# Substitutions in a minibinder against an Acetobacter acyltransferase

The target was an acyl-CoA N-acyltransferase from Acetobacter senegalensis, possibly a single domain of the protein. Its binding site comprised strand segments, adjoining loops and a helix bearing both hydrophobic and charged side chains.

Target sequence: MQNTRIVGFMALDKKQNWLRQLFVDPSCQRAGIGRRLLDDAKQEMPQGFWLRTTANNLNARQFYEKAGLRFDGLSLYERYQREIAIFRWP

Starting binder, 89 residues: SSSDSLKTPSVRLVDKNGKIIKFLDSPESNNADVKEILKSFKEFLKKIEKEAKKAKDNGESIPDVADELLEEFFFLSALLLAELEKAEQ

Predicted structure:
Amino acid sequence: MQNTRIVGFMALDKKQNWLRQLFVDPSCQRAGIGRRLLDDAKQEMPQGFWLRTTANNLNARQFYEKAGLRFDGLSLYERYQREIAIFRWP
Amino acid sequence: SSSDSLKTPSVRLVDKNGKIIKFLDSPESNNADVKEILKSFKEFLKKIEKEAKKAKDNGESIPDVADELLEEFFFLSALLLAELEKAEQ
């Protein structure tokens, strides 16, 4: 018998084909949890979707590229003066 | 107020074994114990909150998340907590 331990969270906006949030517990990041969530997003939005991450989050960008998303450019989130990287699947 | 509905976005959790929990989307066949899910989700949120406070106390943003994304995360999390607490009753 295994106690449930929540280690990840994902929010999808299916009307906008948008993966809005994907969070994984830092202590569990090597366990493939993020990929499991991303695979669920592909199943839920098989026609495609987009997401954003901060441009300096190199680990997340590499994770998305390895999972088959393509880099689709930079944007500026003016409220915080941060560059945002846009990725799309497929 | 434009994002106070859990239907948009559709939220799911995942446990340490990779099991996806679609509490808000799922019929009854894959539901886990709501009390256990609620307890574990609160612990998960406390961990994220602690990491965010730690970064802020150091004069840093959380380097992997823009502040607006973190604010949205906690807003959506509060909506999910409210749904889990109703289901627990």

All structures and changes in binding were computed, with none measured experimentally. Each variant was built on and compared with the template, the best design up to that point.

Initially, the binder's first strand paired with the target's backbone at Val7, Gly8, Met10 and Leu12, while its second and third helices covered target Phe9 and Phe23. Substitutions always refer to the binder.

## Asp15Pro/Ser40Asp/Phe44Leu

Predicted affinity decreased with Asp15Pro/Ser40Asp/Phe44Leu. In the second helix, binder Phe44 had spanned target Ile6 through Phe9, Phe23 and Asp25, whereas the smaller leucine reached only Ile6 and Val7. Position 40 also lost its hydrogen bond to the target's Ile6 backbone. These losses probably outweighed the new packing of binder Pro15 against target Thr4 and Ile6.

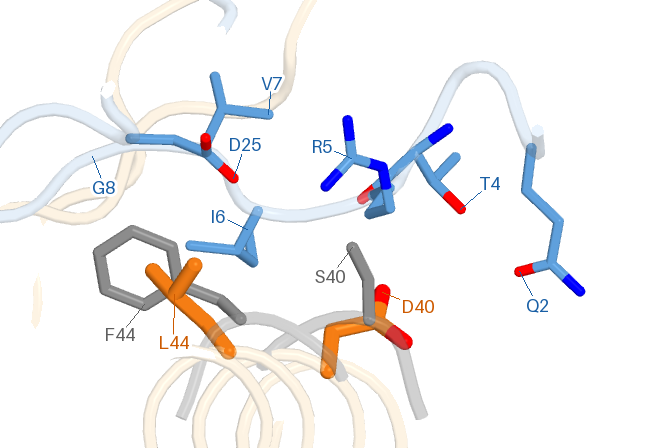
Phe44Leu and Ser40Asp near target Ile6, Val7 and Asp25, with old side chains gray, new ones orange and target residues blue. These views use one predicted model apiece and draw its polar contacts as dashes; a bond that most other predictions lack is treated as absent in the text.

## Arg12Ile/Glu36Ile/Glu72Leu

The calculation strongly disfavored Arg12Ile/Glu36Ile/Glu72Leu, and the binder could not be placed reliably. Arg12, on the pairing strand, had formed salt bridges with target Asp40 and Glu44, which isoleucine cannot do. Both replaced glutamates had only grazed the target, making the arginine the likeliest cause.

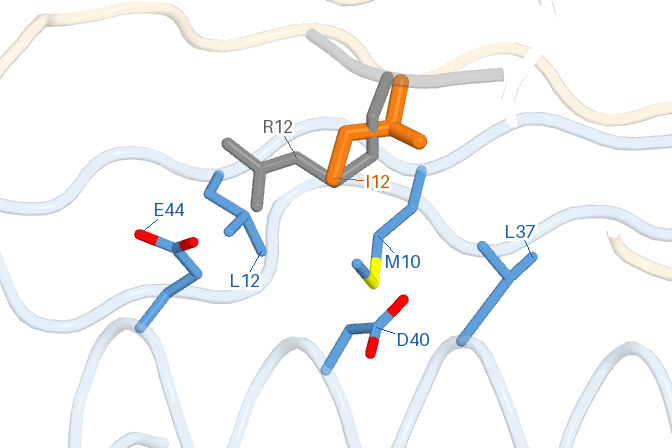
Arg12Ile with target Met10, Asp40 and Glu44.

## Asp15Ala/Glu36Asp/Pro63Ala

Asp15Ala/Glu36Asp/Pro63Ala was predicted to be harmless but no improvement, so the template stayed. Binder positions 15 and 36 only brushed the target around Thr4, before and after, and loop position 63 made no lasting contact either way.

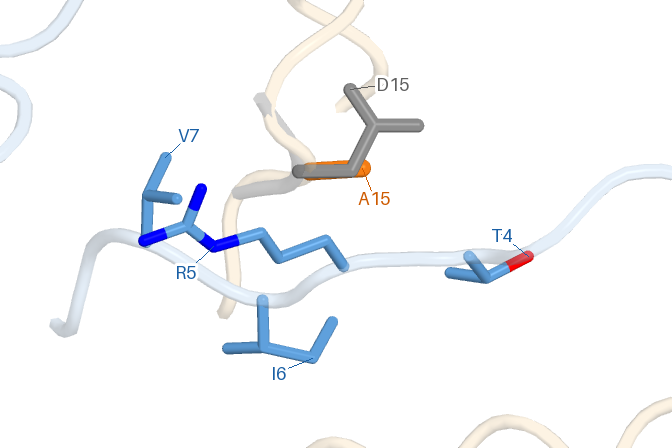
Asp15Ala beside target Thr4, Arg5, Ile6 and Val7.

## Ser40Leu/Phe44Trp/Lys47Trp

With Ser40Leu/Phe44Trp/Lys47Trp, the modelled interaction became much weaker. Despite its size, binder Trp44 retained only target Val7 and Phe23, suggesting a poor fit. The same helix gave up its hydrogen bond to target Ile6 and its salt bridge to target Asp25, and a nearby loop lost backbone bonds to target Arg5 and Arg36.

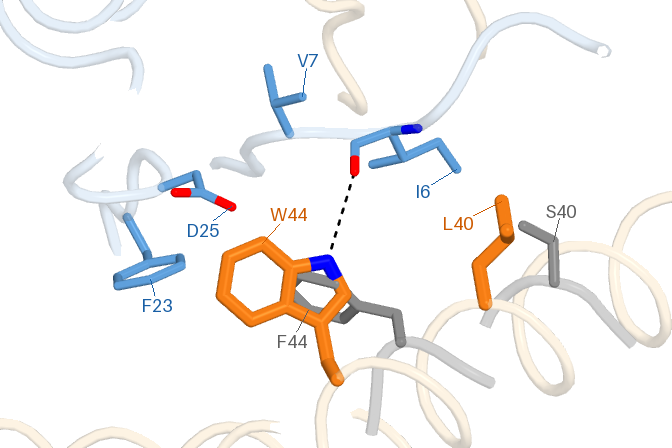
Phe44Trp and Ser40Leu near target Ile6, Val7 and Phe23, with the old binder laid onto the new pose.

## Gly18Val/Glu36Arg/Lys47Arg

Gly18Val/Glu36Arg/Lys47Arg was computed to be highly unfavorable, leaving the binding geometry uncertain. The backbone of binder Gly18, in the loop after the pairing strand, had hydrogen-bonded to target Arg36. Glycine permits turns that valine resists, a plausible explanation, although the charge reversal at binder position 36 may also have mattered.

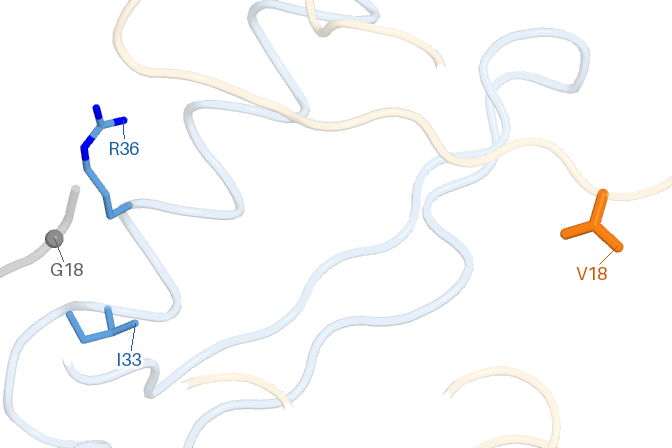
Gly18Val near target Ile33 and Arg36, with the variant laid onto the earlier design's pose.

## Ser10Ala/Leu13Ile/Lys47Asp

Predicted affinity increased with Ser10Ala/Leu13Ile/Lys47Asp, which became the template. Binder Ala10 kept the backbone pairing with target Leu12, and Ile13, a residue well suited to strands, kept target Ile6 but released Phe9. Position 47 lost both its salt bridge to target Asp25 and its proximity to the like-charged target Arg5. The pose shifted, and binder Asp25 paired with target Lys14. No single substitution could be credited.

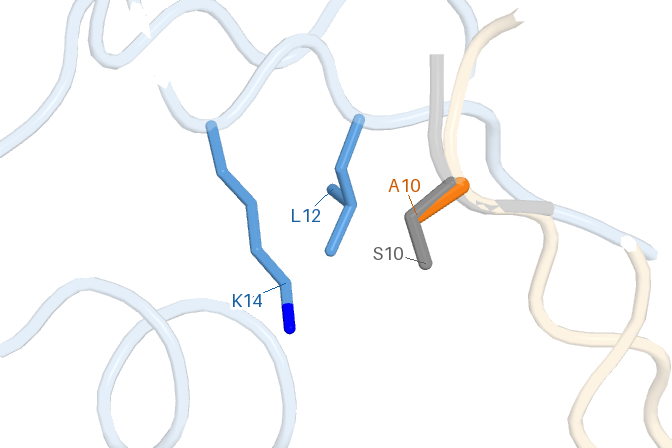
Ser10Ala beside target Leu12 and Lys14.

## Thr8Ser/Phe73Gln/Ser77Phe

Thr8Ser/Phe73Gln/Ser77Phe weakened the modelled interaction sharply. Local contacts explained little: binder position 8 stayed clear of the target, while Gln73, like the phenylalanine before it, merely skimmed target Gln21, as did Phe77. The binder moved, however, and its Ala66 and Glu68 lost hydrogen bonds to target Thr53 and Thr54.

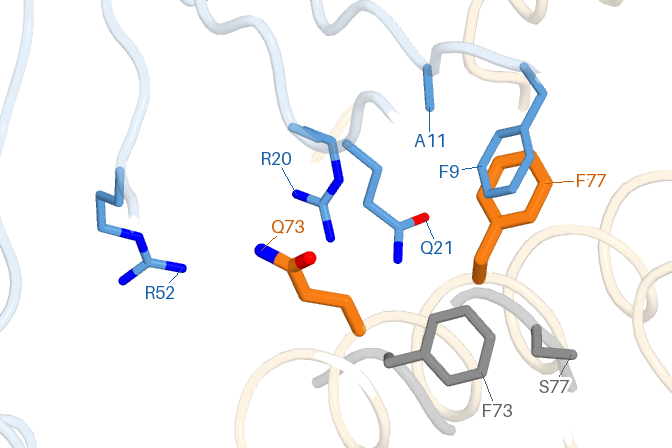
Phe73Gln and Ser77Phe near target Phe9, Arg20 and Gln21.

## Ala10Trp/Asp25Gln/Glu71Ile

Ala10Trp/Asp25Gln/Glu71Ile was predicted to be very harmful, and no dependable binding mode emerged. Tryptophan may have crowded the strand pairing at target Leu12. The variant also removed the charge that binder Asp25 had offered target Lys14, and replaced Glu71, which had rested on target Tyr80.

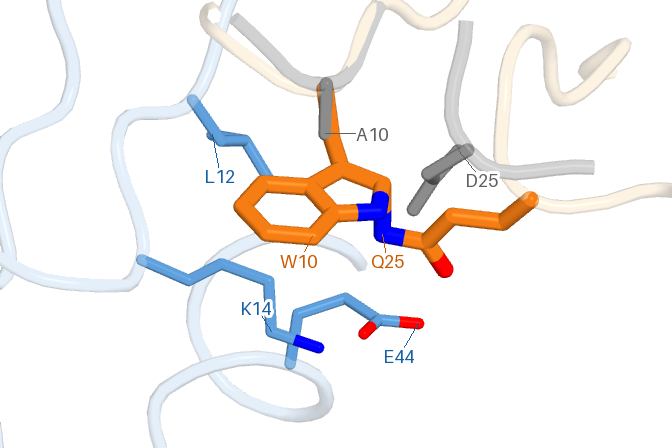
Ala10Trp and Asp25Gln with target Leu12, Lys14 and Glu44.

## Pro9Ile/Lys16Ala/Phe41Leu

The calculation favored Pro9Ile/Lys16Ala/Phe41Leu, and all three substitutions were carried forward. In the shifted pose, binder Ile9 lay against target Asp13 instead of Ala11, and Thr8 gained a backbone bond with target Lys14. Removing proline, which lacks an amide hydrogen, may have let the pairing extend. Binder Ala16 kept its backbone bond to target Arg5 without placing a positive charge beside it, while Leu41 retained target Phe9 but not Ile6.

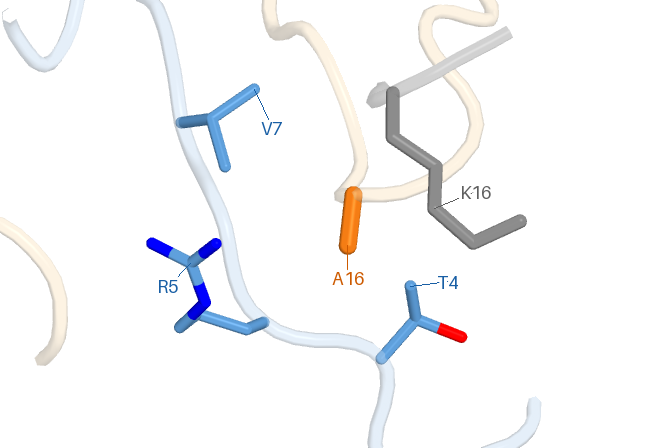
Lys16Ala beside target Thr4, Arg5 and Val7.

## Thr8Ser/Asp64Glu/Leu69Gln

Predicted affinity fell steeply with Thr8Ser/Asp64Glu/Leu69Gln. Binder Ser8 preserved the bond to target Lys14, and Glu64 newly reached target Phe23 and Gln29. In the third helix, though, position 69 traded packing on target Thr53 and Thr54 for a backbone bond to Gln21. The binder's rearrangement cost its strand contacts with target Phe9, Leu12 and Leu37, perhaps outweighing the gains.

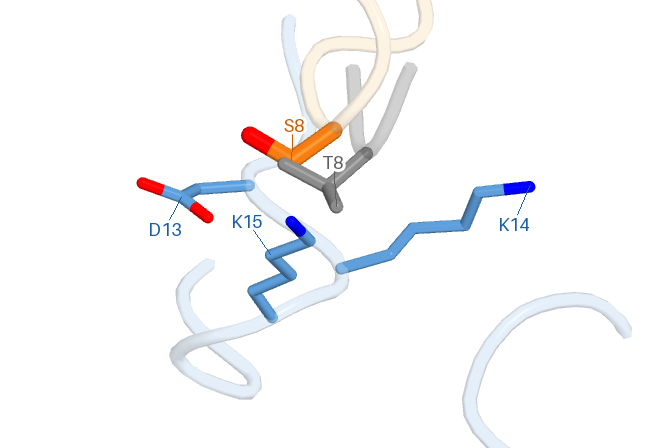
Thr8Ser with target Asp13, Lys14 and Lys15.

## Ser5Phe/Val11Ile/Asp15Pro

Ser5Phe/Val11Ile/Asp15Pro was strongly disfavored by the calculation. Binder Phe5 hardly reached target Arg20, and Ile11 added target Ala11 to its existing Phe9 contact. As the pose changed, binder positions 15 and 16 lost their packing against target Thr4 and Arg5. The bulkier residue in mid-strand may have displaced that end.

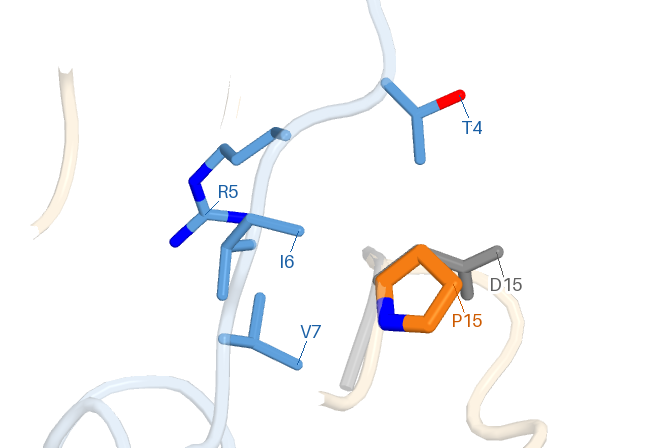
Asp15Pro near target Thr4, Arg5, Ile6 and Val7.

## Glu68Asp/Leu69Val/Phe75Leu

The modelled interaction was far weaker with Glu68Asp/Leu69Val/Phe75Leu, which shortened three side chains on the third helix. Binder Asp68 maintained the salt bridge to target Arg82. However, Val69 only grazed target Thr54 where leucine had covered Thr53 and Thr54, and Leu75 lost the phenylalanine's contact with target Arg79. Reduced reach was the probable problem.

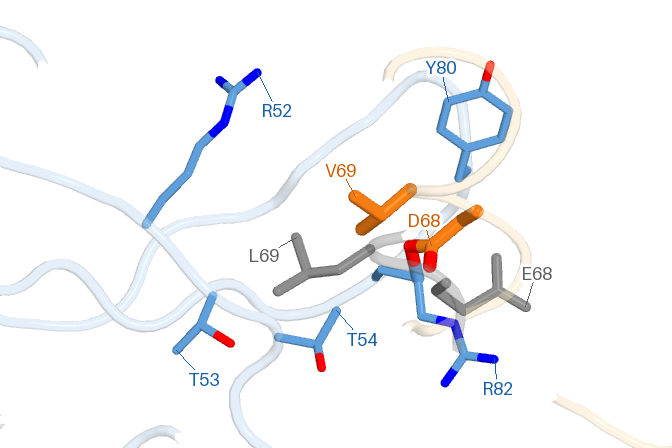
Glu68Asp and Leu69Val near target Thr53, Thr54, Tyr80 and Arg82.

## Arg12Asn/Leu70Ala/Glu71Ala

Arg12Asn/Leu70Ala/Glu71Ala caused a large drop in predicted affinity. Binder Asn12 still paired with target Met10, but offered only neutral hydrogen bonds to target Asp40 and Glu44 in place of salt bridges. The alanines abandoned target Phe23 and Tyr80, so lost charge pairing and lost packing could both have contributed.

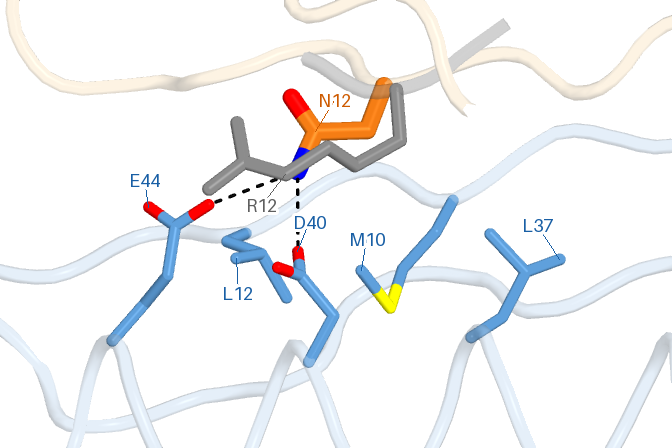
Arg12Asn with target Met10, Asp40 and Glu44.

## Ala52Ile/Leu70Ile/Phe73Glu

Ala52Ile/Leu70Ile/Phe73Glu was computed to be very unfavorable. Binder Phe73 had been nestled against target Phe9, Gln21 and Phe23, but glutamate made only a glancing contact with Gln21, perhaps because a charge is costly to bury there. Binder Ile70 also lost target Phe23 as the pose shifted, while position 52 remained outside the interface.

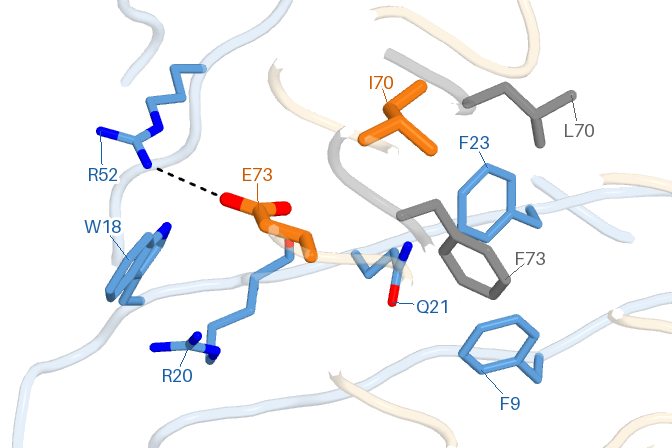
Phe73Glu and Leu70Ile near target Phe9, Gln21 and Phe23.

## Ile13Met/Asp64Met/Glu71Met

Predicted affinity decreased greatly with Ile13Met/Asp64Met/Glu71Met. Binder Met64 found new hydrophobic partners in target Leu22 and Phe63, but Met13 lost target Phe9 and Met71 lost target Tyr80. The repositioned binder also broke the backbone bond between its Thr8 and target Lys14, suggesting that the loop's gain came at the strand's expense.

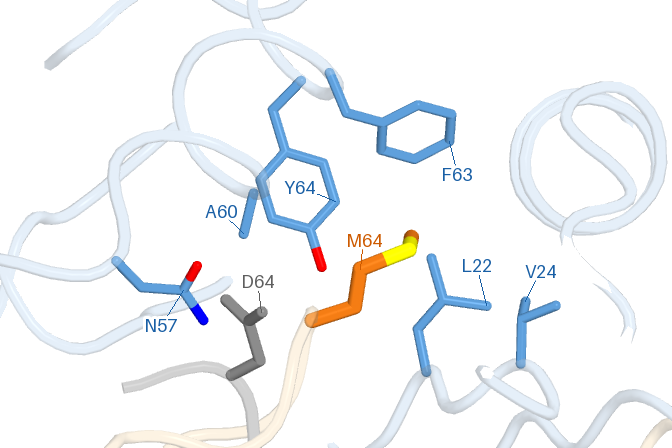
Asp64Met near target Leu22, Val24 and Phe63, with the old binder laid onto the new pose.

## Ser5Phe/Asp15Pro/Phe73Gln

The modelled interaction grew stronger with Ser5Phe/Asp15Pro/Phe73Gln, which became the template. Binder Gln73 gave up target Phe9 but kept Phe23 and the backbone bond to Gln21, adding hydrogen bonds to Gln21 and the Leu22 backbone. A neutral amide can both donate and accept such bonds. Binder Phe5 only brushed target Arg20, and Pro15 stayed against target Thr4.

Those two substitutions had fared badly alongside Val11Ile on the same template, pointing to a benefit from Gln73, a penalty from Ile11, or both. Gln73 had itself appeared in a disfavored variant, with different partners and another pose, so any benefit probably depended on context.

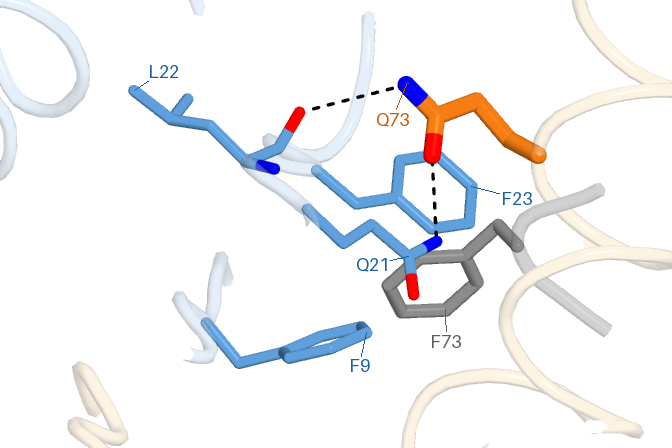
Phe73Gln with target Phe9, Gln21, Leu22 and Phe23.

## Ala10Val/Ile20Trp/Asp64Leu

Ala10Val/Ile20Trp/Asp64Leu was predicted to be markedly harmful. Binder Val10 kept alanine's contacts, Trp20 added target Asp40 to Arg36 and Leu37, and Leu64 reached target Val24 and Phe63. Yet the pose shifted, separating binder Ile48 from target Asp25 and binder Glu51 from target Arg5. The added bulk may have unseated the second helix.

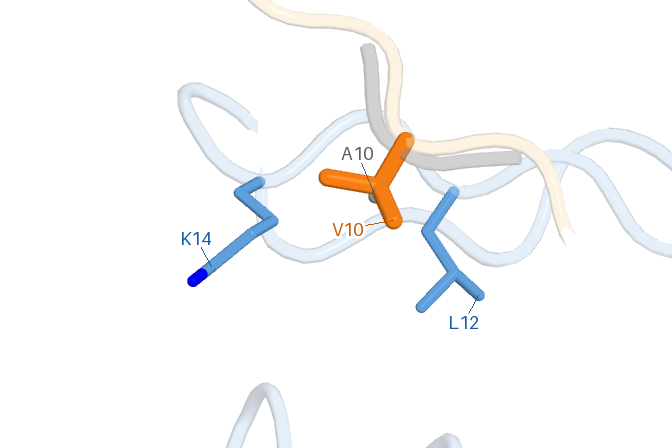
Ala10Val beside target Leu12 and Lys14.

## The resulting design and the target's preferences

The best design combined Ser10Ala/Leu13Ile/Lys47Asp, Pro9Ile/Lys16Ala/Phe41Leu and Ser5Phe/Asp15Pro/Phe73Gln. Its predicted binding was far better than the starting binder's, with a confidently modelled interface.

Final sequence: SSSDFLKTIAVRIVPANGKIIKFLDSPESNNADVKEILKSLKEFLKDIEKEAKKAKDNGESIPDVADELLEEQFFLSALLLAELEKAEQ

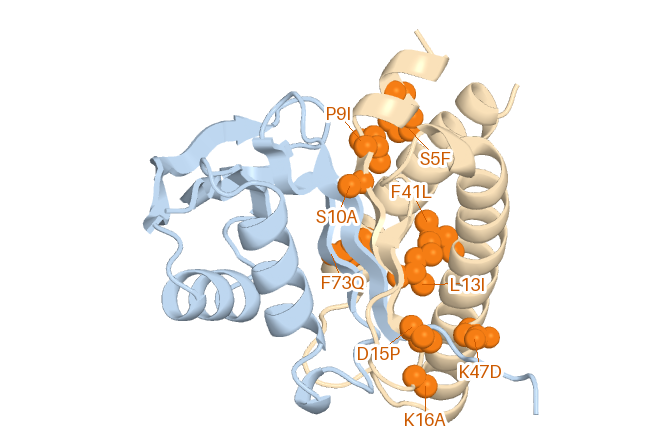
The final complex, with the target pale blue, the binder pale orange and side chains differing from the start shown as orange spheres.

Because substitutions came in groups, preferences at individual positions remained inferences. The predictions favored a binder strand paired with the target through backbone bonds at positions 8, 10, 12, 14 and 16. They favored a small residue at 10, arginine at 12 facing target Asp40 and Glu44, and glycine at 18 beside target Arg36. Binder Val14 and Ile20 supplied hydrophobic packing against the target's helix.

On the binder's helices, the calculations favored phenylalanine at 44 and leucine at 70, both against target Phe23, and leucine at 69. In the final setting, they favored a neutral amide at 73, bonding to target Gln21 and Leu22.

Disfavored variants included those that removed the charge at binder position 12, resized Phe44, put a charge at 73 or trimmed the third helix's side chains. Larger residues at 64 repeatedly gained contacts in variants whose predicted affinity fell, so the predictions favored preserving the strand pairing and helix packing over adding contacts that moved the binder.